# Side-chain replacements in an antibody Fv against Rpp29

The target was the ribonuclease P protein Rpp29 from Vulcanisaeta.

Target sequence: MSKPLLFKFIETVNCRNKSLNGVSGIVIDETAKTVKVLTLTGSIKVIIKEDCWFYVNINNCTYLVNGRKLILKGGKGKFLNS

Starting Fv, with its heavy (HC) and light (LC) chains each numbered sequentially: VH: QVQLQESGPGLVKPSETLSLTCTVSGFLLGYDVYHWVRQAPGKGLEWLGVINLNDITFYNTPFTSRLTISVDTSKNQFSLKLSSVTAADTAVYYCARFQNDDRQHWGQGTLVTVSS VL: EIVLTQSPDFQSVTPKEKVTITCRASQSVLTNLHWYQQKPDQSPKLLIKHASTLQSGIPSRFSGSGSGTDFTLTINSLEAEDAATYYCQQVRGNPWTFGQGTKLEIK

Folding the sequences together gives this model.
């Protein structure tokens, strides 16, 4: 199973649950439908991919990705740049 | 109580590598995030980077080419190496343990001077 | 780089008075902003996390507010032990940055 967000720095935006907006940190675990994010202050947050958009940092570039397009396998995931 | 102590050389020559170790009393815990932060004399705070016990690191962008943070769980230590230093790297260096969004434990800080 | 600009740089304040410190970000950090207190010759201490959440063990006279680009730390009735330098920190964008600091002194 591909884990496109694993060990990437991410930030949540435009989440269905607004209390989950602005969750930023490093993805330390990823399933088909979820990510587990370790924040700067040691908090661990579990985010359902389809509920949020994500800023994803890869090689000093930031990408905006719809979390619904990160649900794998059987679909085609694609990062969107702005 | 949890105590952190920075150690290492107080004087480093330009172009060399600054190397510091933080010793943590007690065991390193898996939920903790271990930080390095510095403060130039008379200036504000500057975050350098973090590490966890799974060796996952995240470095402040200006430092990604020069900074290495590592952890040694057998010694209850985490370490900082900053290569190619200049006078701009003169600062008090703090280590910190951030625990489960509730507690922060900071070392007392150690001054490192970069001078020829 | 997201620049945080604090205001004022320095303030001399009478005990029991209300103190307001502001932090403005050069671009939105949502609520990814923290406030720290640092007393002379001491390490920093977290006061407020995520713009408005009071850290455990911090007196209730401290509060934080704001989102996006404009944030405020308030001390509702200043105590003598509150003389310190205060920093905001954003953790939205890499590099994670601090404001330049606001020094509070007691009159």
């Amino acid at each position: 199973m591909s884990k496109p967000l694993l060990f990437k720095f991410i930030e949540t935006v435009n989440c269905r649950n607004k209390s989950l907006n602005g969750v930023s940190g490093i993805v330390i675990d990823e399933t088909a439908k979820t990510v587990k994010v370790l924040t700067l202050t040691g908090s661990i947050k579990v985010i359902i991919k389809e509920d949020c958009w994500f800023y994803v940092n890869i090689n000093n570039c930031t990408y905006l990705v719809n979390g619904r397009k990160l649900i794998l396998k059987g679909g085609k995931g694609k990062f969107l740049n702005s | 109580q949890v105590q952190l102590q920075e150690s290492g050389p107080g004087l480093v020559k330009p172009s060399e590598t600054l190397s510091l170790t933080c010793t943590v009393s007690g065991f390193l815990l898996g939920y903790d995030v271990y930080h390095w932060v510095r403060q130039a004399p008379g200036k504000g705070l500057e975050w350098l980077g973090v590490i966890n016990l799974n060796d996952i690191t995240f470095y402040n962008t200006p430092f990604t080419s020069r900074l290495t943070i590592s952890v040694d769980t057998s010694k209850n230590q985490f370490s900082l190496k900053l290569s190619s230093v200049t006078a701009a790297d003169t600062a008090v260096y703090y280590c910190a343990r951030f625990q489960n969004d509730d507690r922060q434990h900071w070392g007392q800080g150690t001054l490192v001077t970069v001078s020829s | 780089e997201i620049v945080l600009t604090q205001s004022p740089d320095f303030q001399s304040v009478t005990p029991k008075e209300k103190v307001t410190i502001t932090c403005r970000a050069s671009q939105s950090v949502l609520t990814n902003l923290h406030w720290y207190q640092q007393k002379p010759d001491q390490s920093p201490k977290l006061l407020i996390k995520h713009a408005s959440t009071l850290q455990s063990g911090i007196p209730s006279r401290f509060s934080g507010s704001g989102s996006g680009t404009d944030f405020t730390l308030t001390i509702n009735s200043l105590e003598a032990e509150d003389a310190a330098t205060y920093y905001c920190q954003q953790v939205r964008g890499n590099p994670w940055t601090f404001g330049q600091g606001t020094k509070l002194e007691i009159k």

All structures and changes in binding described here were predicted by computation, and none was measured.

## HC Y31F and HC N52R

The first variant removed the hydroxyl of HC Y31, which lay against target I44, and put arginine in place of HC N52, which touched target L38. It ranked lower than the starting design, which remained the reference. No reliable binding geometry emerged. A long, charged side chain may have been ill suited to the nonpolar surface around target L38, but the effects of the two replacements could not be separated.

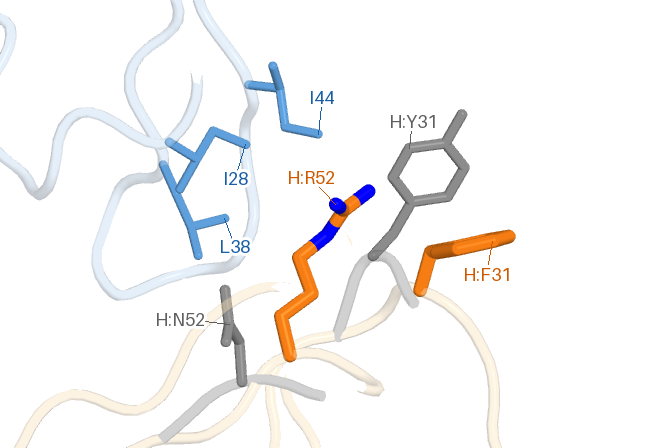
HC N52R and HC Y31F near target I28, L38 and I44, with old side chains in gray, new ones in orange and target residues in blue. Dashes in these pictures mark polar contacts in a single prediction; the text counts only contacts that most of the models share.

## HC V33L and HC D101W

HC V33 rested on target L38 and G42. HC D101 touched target S43 and was hydrogen-bonded to target T41, in part backbone to backbone. With both residues enlarged, the Fv was predicted to bind far more weakly, and the pair was dropped. The variant could not be placed on the target with confidence. Crowding at either position, or loss of the aspartate's polar interactions, could have been responsible.

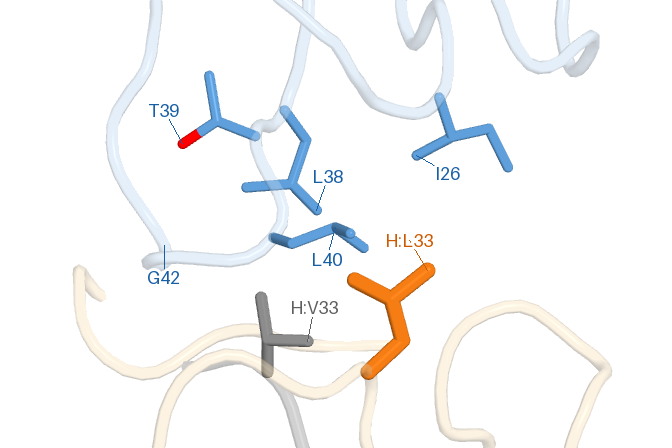
HC V33L with target I26, L38, T39, L40 and G42.

## HC N52L and LC T31S

Leucine replaced HC N52, the polar neighbor of target L38, while serine replaced LC T31, which had no persistent contact with the target. This variant ranked higher and became the reference.

HC L52 reached target I26, L38 and L40, whereas LC S31 still made no lasting contact. Nearby, HC V50 met target L40 and HC L53 met target I28 and L38, although HC I56 lost target F7. Leucine is close to asparagine in size but has no amide to strip of water, so it probably suited this hydrophobic patch better. Neither replacement was tested alone, however.

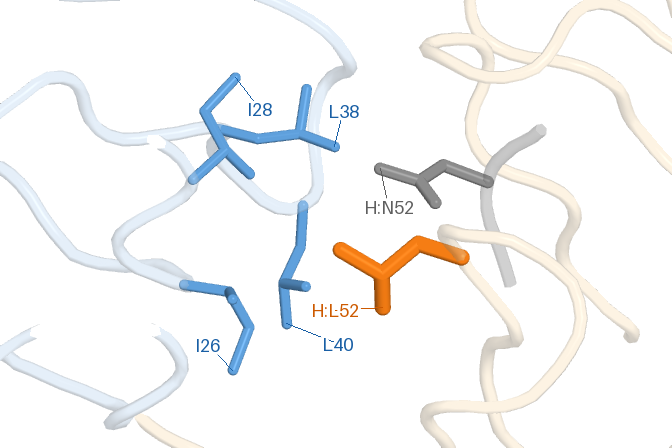
HC N52L with target I26, I28, L38 and L40.

## HC F98D

In CDR-H3, the ring of HC F98 lay against T41 in a target loop. Exchanging it for aspartate gave a variant that ranked far lower than the reference. Its position on the target was uncertain, so no new contacts could be assigned. The likely costs were the loss of a broad packing surface and the introduction of a charge where water might have limited access.

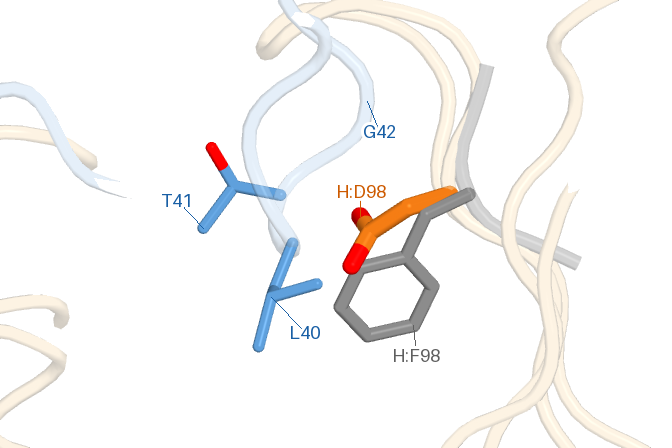
HC F98D beside target L40, T41 and G42.

## HC F98S

The same phenylalanine, still against target T41 in the reference, was next replaced by small, uncharged serine. Predicted binding was again far worse, and no dependable model of the complex resulted. Charge alone therefore seemed insufficient to explain the aspartate result, since both replacements removed the large nonpolar ring. HC F98 was retained.

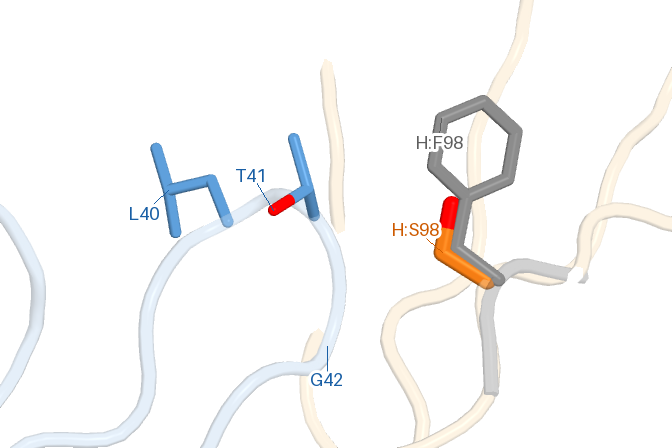
HC F98S beside target L40, T41 and G42.

## HC H35L and LC R92H

HC H35 formed a hydrogen bond to the backbone of target L40, and LC R92 formed a salt bridge with target E11. The variant carrying leucine and histidine at these respective positions was predicted to bind far more weakly and was set aside. Its contacts could not be established. Leucine has no side-chain group for hydrogen bonding, and histidine is shorter than arginine and usually neutral, so either or both polar links may have been lost.

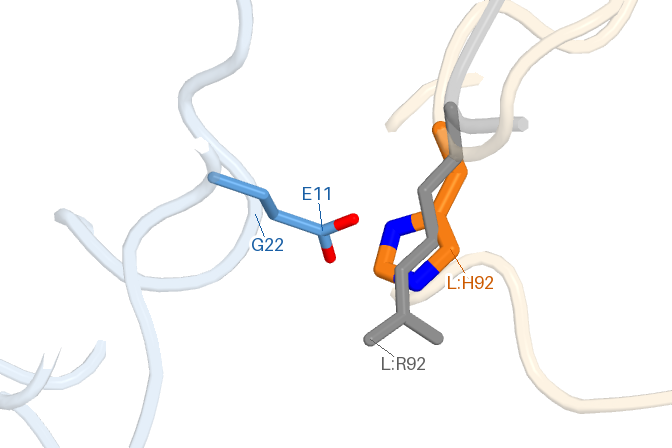
LC R92H near target E11 and G22, with the variant superimposed on the reference's pose.

## HC F98L and HC D101R

Leucine replaced HC F98, which touched target T41, and arginine replaced HC D101, then hydrogen-bonded to target T41 and S43. The combination ranked far lower, leaving the reference unchanged. No trustworthy bound arrangement was found. Leucine may have been a poor substitute for a flat ring, and arginine's length and opposite charge may have disrupted bonding to the target's hydroxyl-bearing residues. The share of each remained unknown.

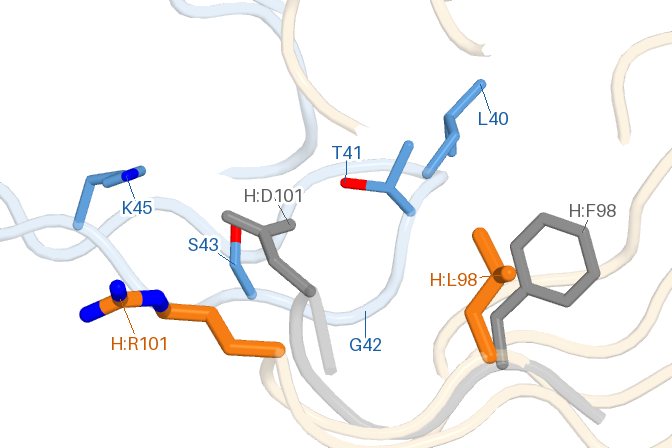
HC D101R and HC F98L overlaid on the reference's pose, with target L40, T41, G42, S43 and K45.

## LC W96Y

LC W96 in CDR-L3 packed against target L40 and T41. With tyrosine in its place, the Fv was predicted to bind more tightly, and this variant became the reference. LC Y96 kept the same partners, while HC Y31 gained a contact with target L38. The smaller ring may have let the target loop settle more comfortably between the two chains.

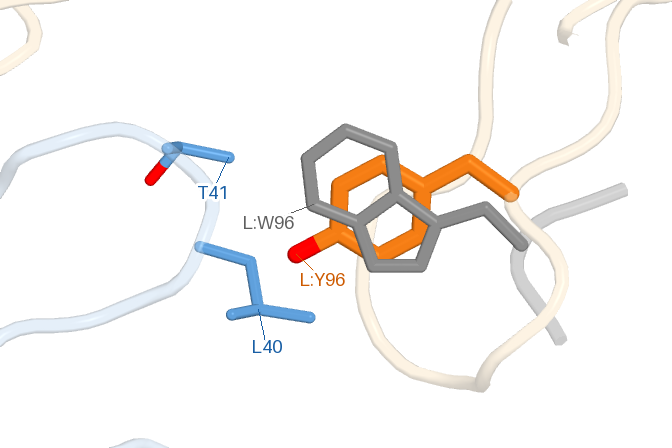
LC W96Y with target L40 and T41.

## LC L30I and LC Y96L

LC L30, which touched target N21, became isoleucine, and the new LC Y96, against target L40 and T41, became leucine. The variant ranked higher, and both replacements were carried into the new reference.

LC I30 still met target N21, but LC L96 only grazed target L40 and T41. LC N94 gained contact with target L40, while HC V33 lost that residue and HC L52 lost target I26. These shifts did not clearly explain the gain. Less bulk at LC 96 may have helped again, although a contribution from LC I30 could not be excluded.

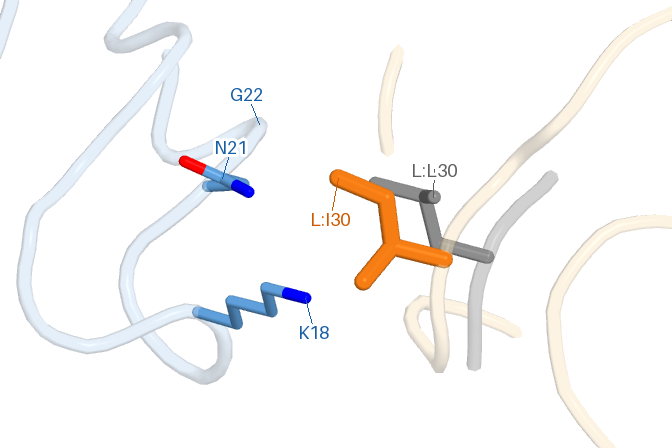
LC L30I near target K18, N21 and G22.

## HC Q99R

HC Q99 in CDR-H3 made only glancing contact with target T41 and G42. The arginine variant was predicted to bind worse and was not kept. HC R99 was just as marginal to the interface; elsewhere, HC V33 gained target T41 and HC Y31 lost target L38. The added charge found no partner and may have disturbed neighboring packing, though the contacts gave no firm explanation.

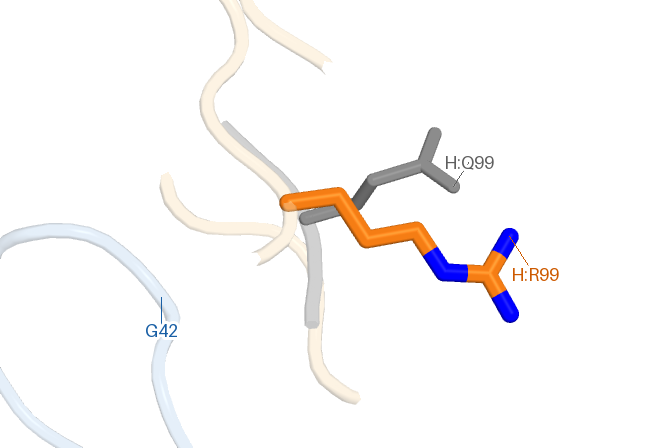
HC Q99R beside target G42.

## LC R92K

In the reference, LC R92 combined its salt bridge to target E11 with a backbone hydrogen bond to target S24. Lysine, which carries the same charge, was substituted. The variant ranked lower, so arginine stayed. Both interactions survived in LC K92, and the only contact lost was between HC L53 and target F7. Arginine's broad guanidinium group may have paired better with the carboxylate, but the local contacts did not reveal a difference.

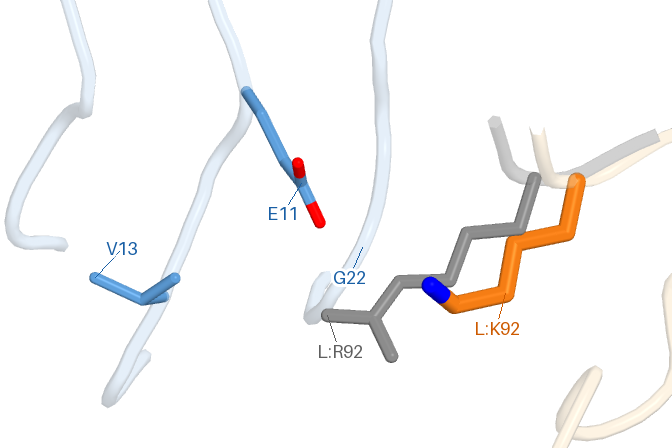
LC R92K with target E11, V13 and G22.

## HC F58S

HC F58 in CDR-H2 spanned target F9, I26 and L40. When it was changed to serine, predicted binding became far weaker, and the reference stood. HC S58 touched only target F9. HC L52 and HC L53 left target L38 and picked up target F9 and I26, respectively; HC V33 gained target T41, and LC I30 lost target N21. Removing the ring probably left the hydrophobic patch poorly covered, in a way its neighbors could not make up for.

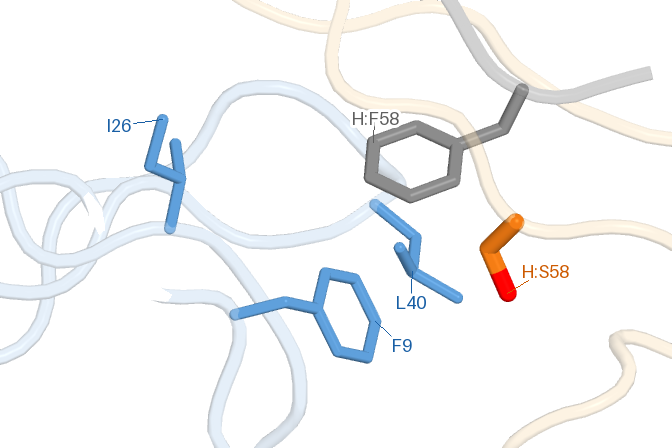
HC F58S with target F9, I26 and L40.

## HC F58I

Isoleucine was then tried in place of HC F58, over the same target F9, I26 and L40. This variant also ranked lower than the reference, though by less than the serine variant, and was discarded. HC I58 held target F9 and L40 but missed I26, while LC L96 gained contact with target L40. Hydrophobic character apparently supplied part of what the site needed, and the reach of the aromatic ring supplied more.

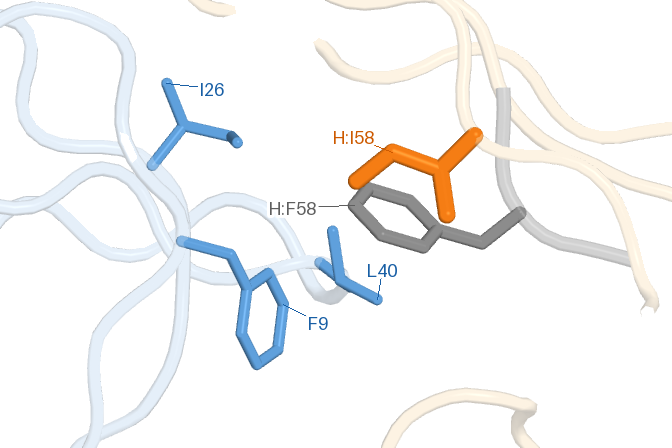
HC F58I with target F9, I26 and L40.

## LC N94W

LC N94 in CDR-L3, which lay against target L40, was replaced by tryptophan. The Fv was predicted to bind worse, and asparagine was retained. LC W94 touched the same target leucine, and no contacts changed elsewhere. The much larger side chain thus found no additional partner, but the cause of the decline was not evident.

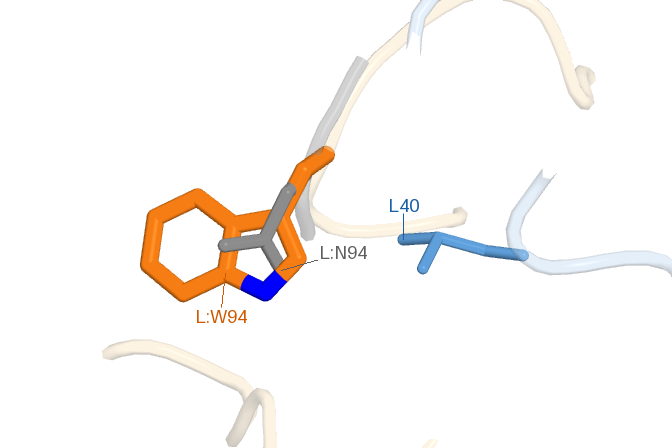
LC N94W beside target L40.

## HC L52Q

HC L52, by now resting on target L38 and L40, was changed to glutamine. The variant ranked far lower and was not adopted. HC Q52 kept only target L38. HC Y31 and HC L53 both lost that residue, and HC L53 also lost target F7, although HC V33 gained target T41 and LC L96 gained target L40. A polar amide probably loosened the hydrophobic cluster, a reading consistent with the earlier designs bearing asparagine or arginine here.

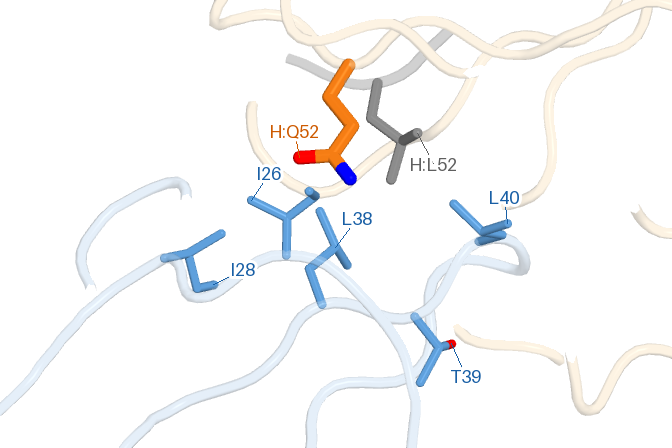
HC L52Q with target I26, I28, L38, T39 and L40.

## The resulting design

The best design overall was the reference established by LC L30I and LC Y96L.

Final sequences: VH: QVQLQESGPGLVKPSETLSLTCTVSGFLLGYDVYHWVRQAPGKGLEWLGVILLNDITFYNTPFTSRLTISVDTSKNQFSLKLSSVTAADTAVYYCARFQNDDRQHWGQGTLVTVSS VL: EIVLTQSPDFQSVTPKEKVTITCRASQSVISNLHWYQQKPDQSPKLLIKHASTLQSGIPSRFSGSGSGTDFTLTINSLEAEDAATYYCQQVRGNPLTFGQGTKLEIK

It differed from the starting Fv by HC N52L, LC L30I, LC T31S and LC W96L, and it ranked far higher. Its interface was predicted with moderate confidence.

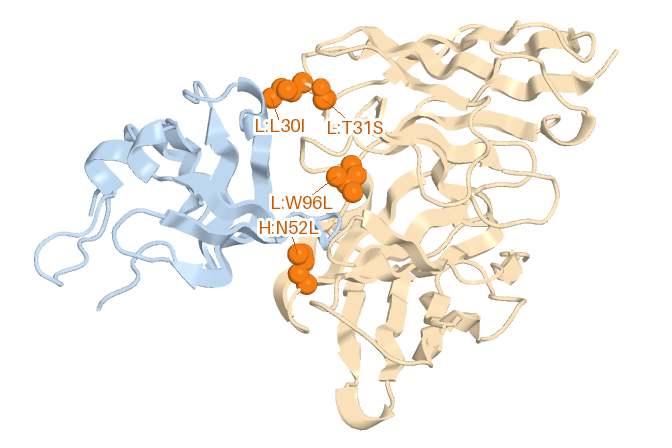
The final complex, with the target in pale blue, the Fv in pale orange and the side chains that differ from the start as orange spheres.

## What the predictions favored

The predictions favored nonpolar coverage of the target's strand residues F7, F9, I26, I28 and L38, together with L40 in the adjoining loop. CDR-H2 supplied much of it through leucine at HC 52 and phenylalanine at HC 58, flanked by HC L53 and HC I56. HC Y31 and HC V33 extended the coverage from CDR-H1.

Around target L40 to S43, the preferred arrangement combined packing with hydrogen bonds. Phenylalanine at HC 98 lay against target T41, and HC H35 bonded to the backbone of target L40. In the final model, HC N100 paired with the backbone of target G42, and HC D102 made the bonds to target T41 and S43 earlier made by HC D101. A side chain smaller than tryptophan was favored at LC 96, and arginine was preferred to lysine at LC 92, opposite target E11.

The replacements to avoid, by these predictions, were above all polar ones at HC 52, HC 58 and HC 98. Larger side chains that reached no new partner, as at HC 99 and LC 94, were also disfavored. Changes to HC Y31, V33, H35 and D101 appeared only in lower-ranking pairs, which argued for caution there without establishing the cost of each.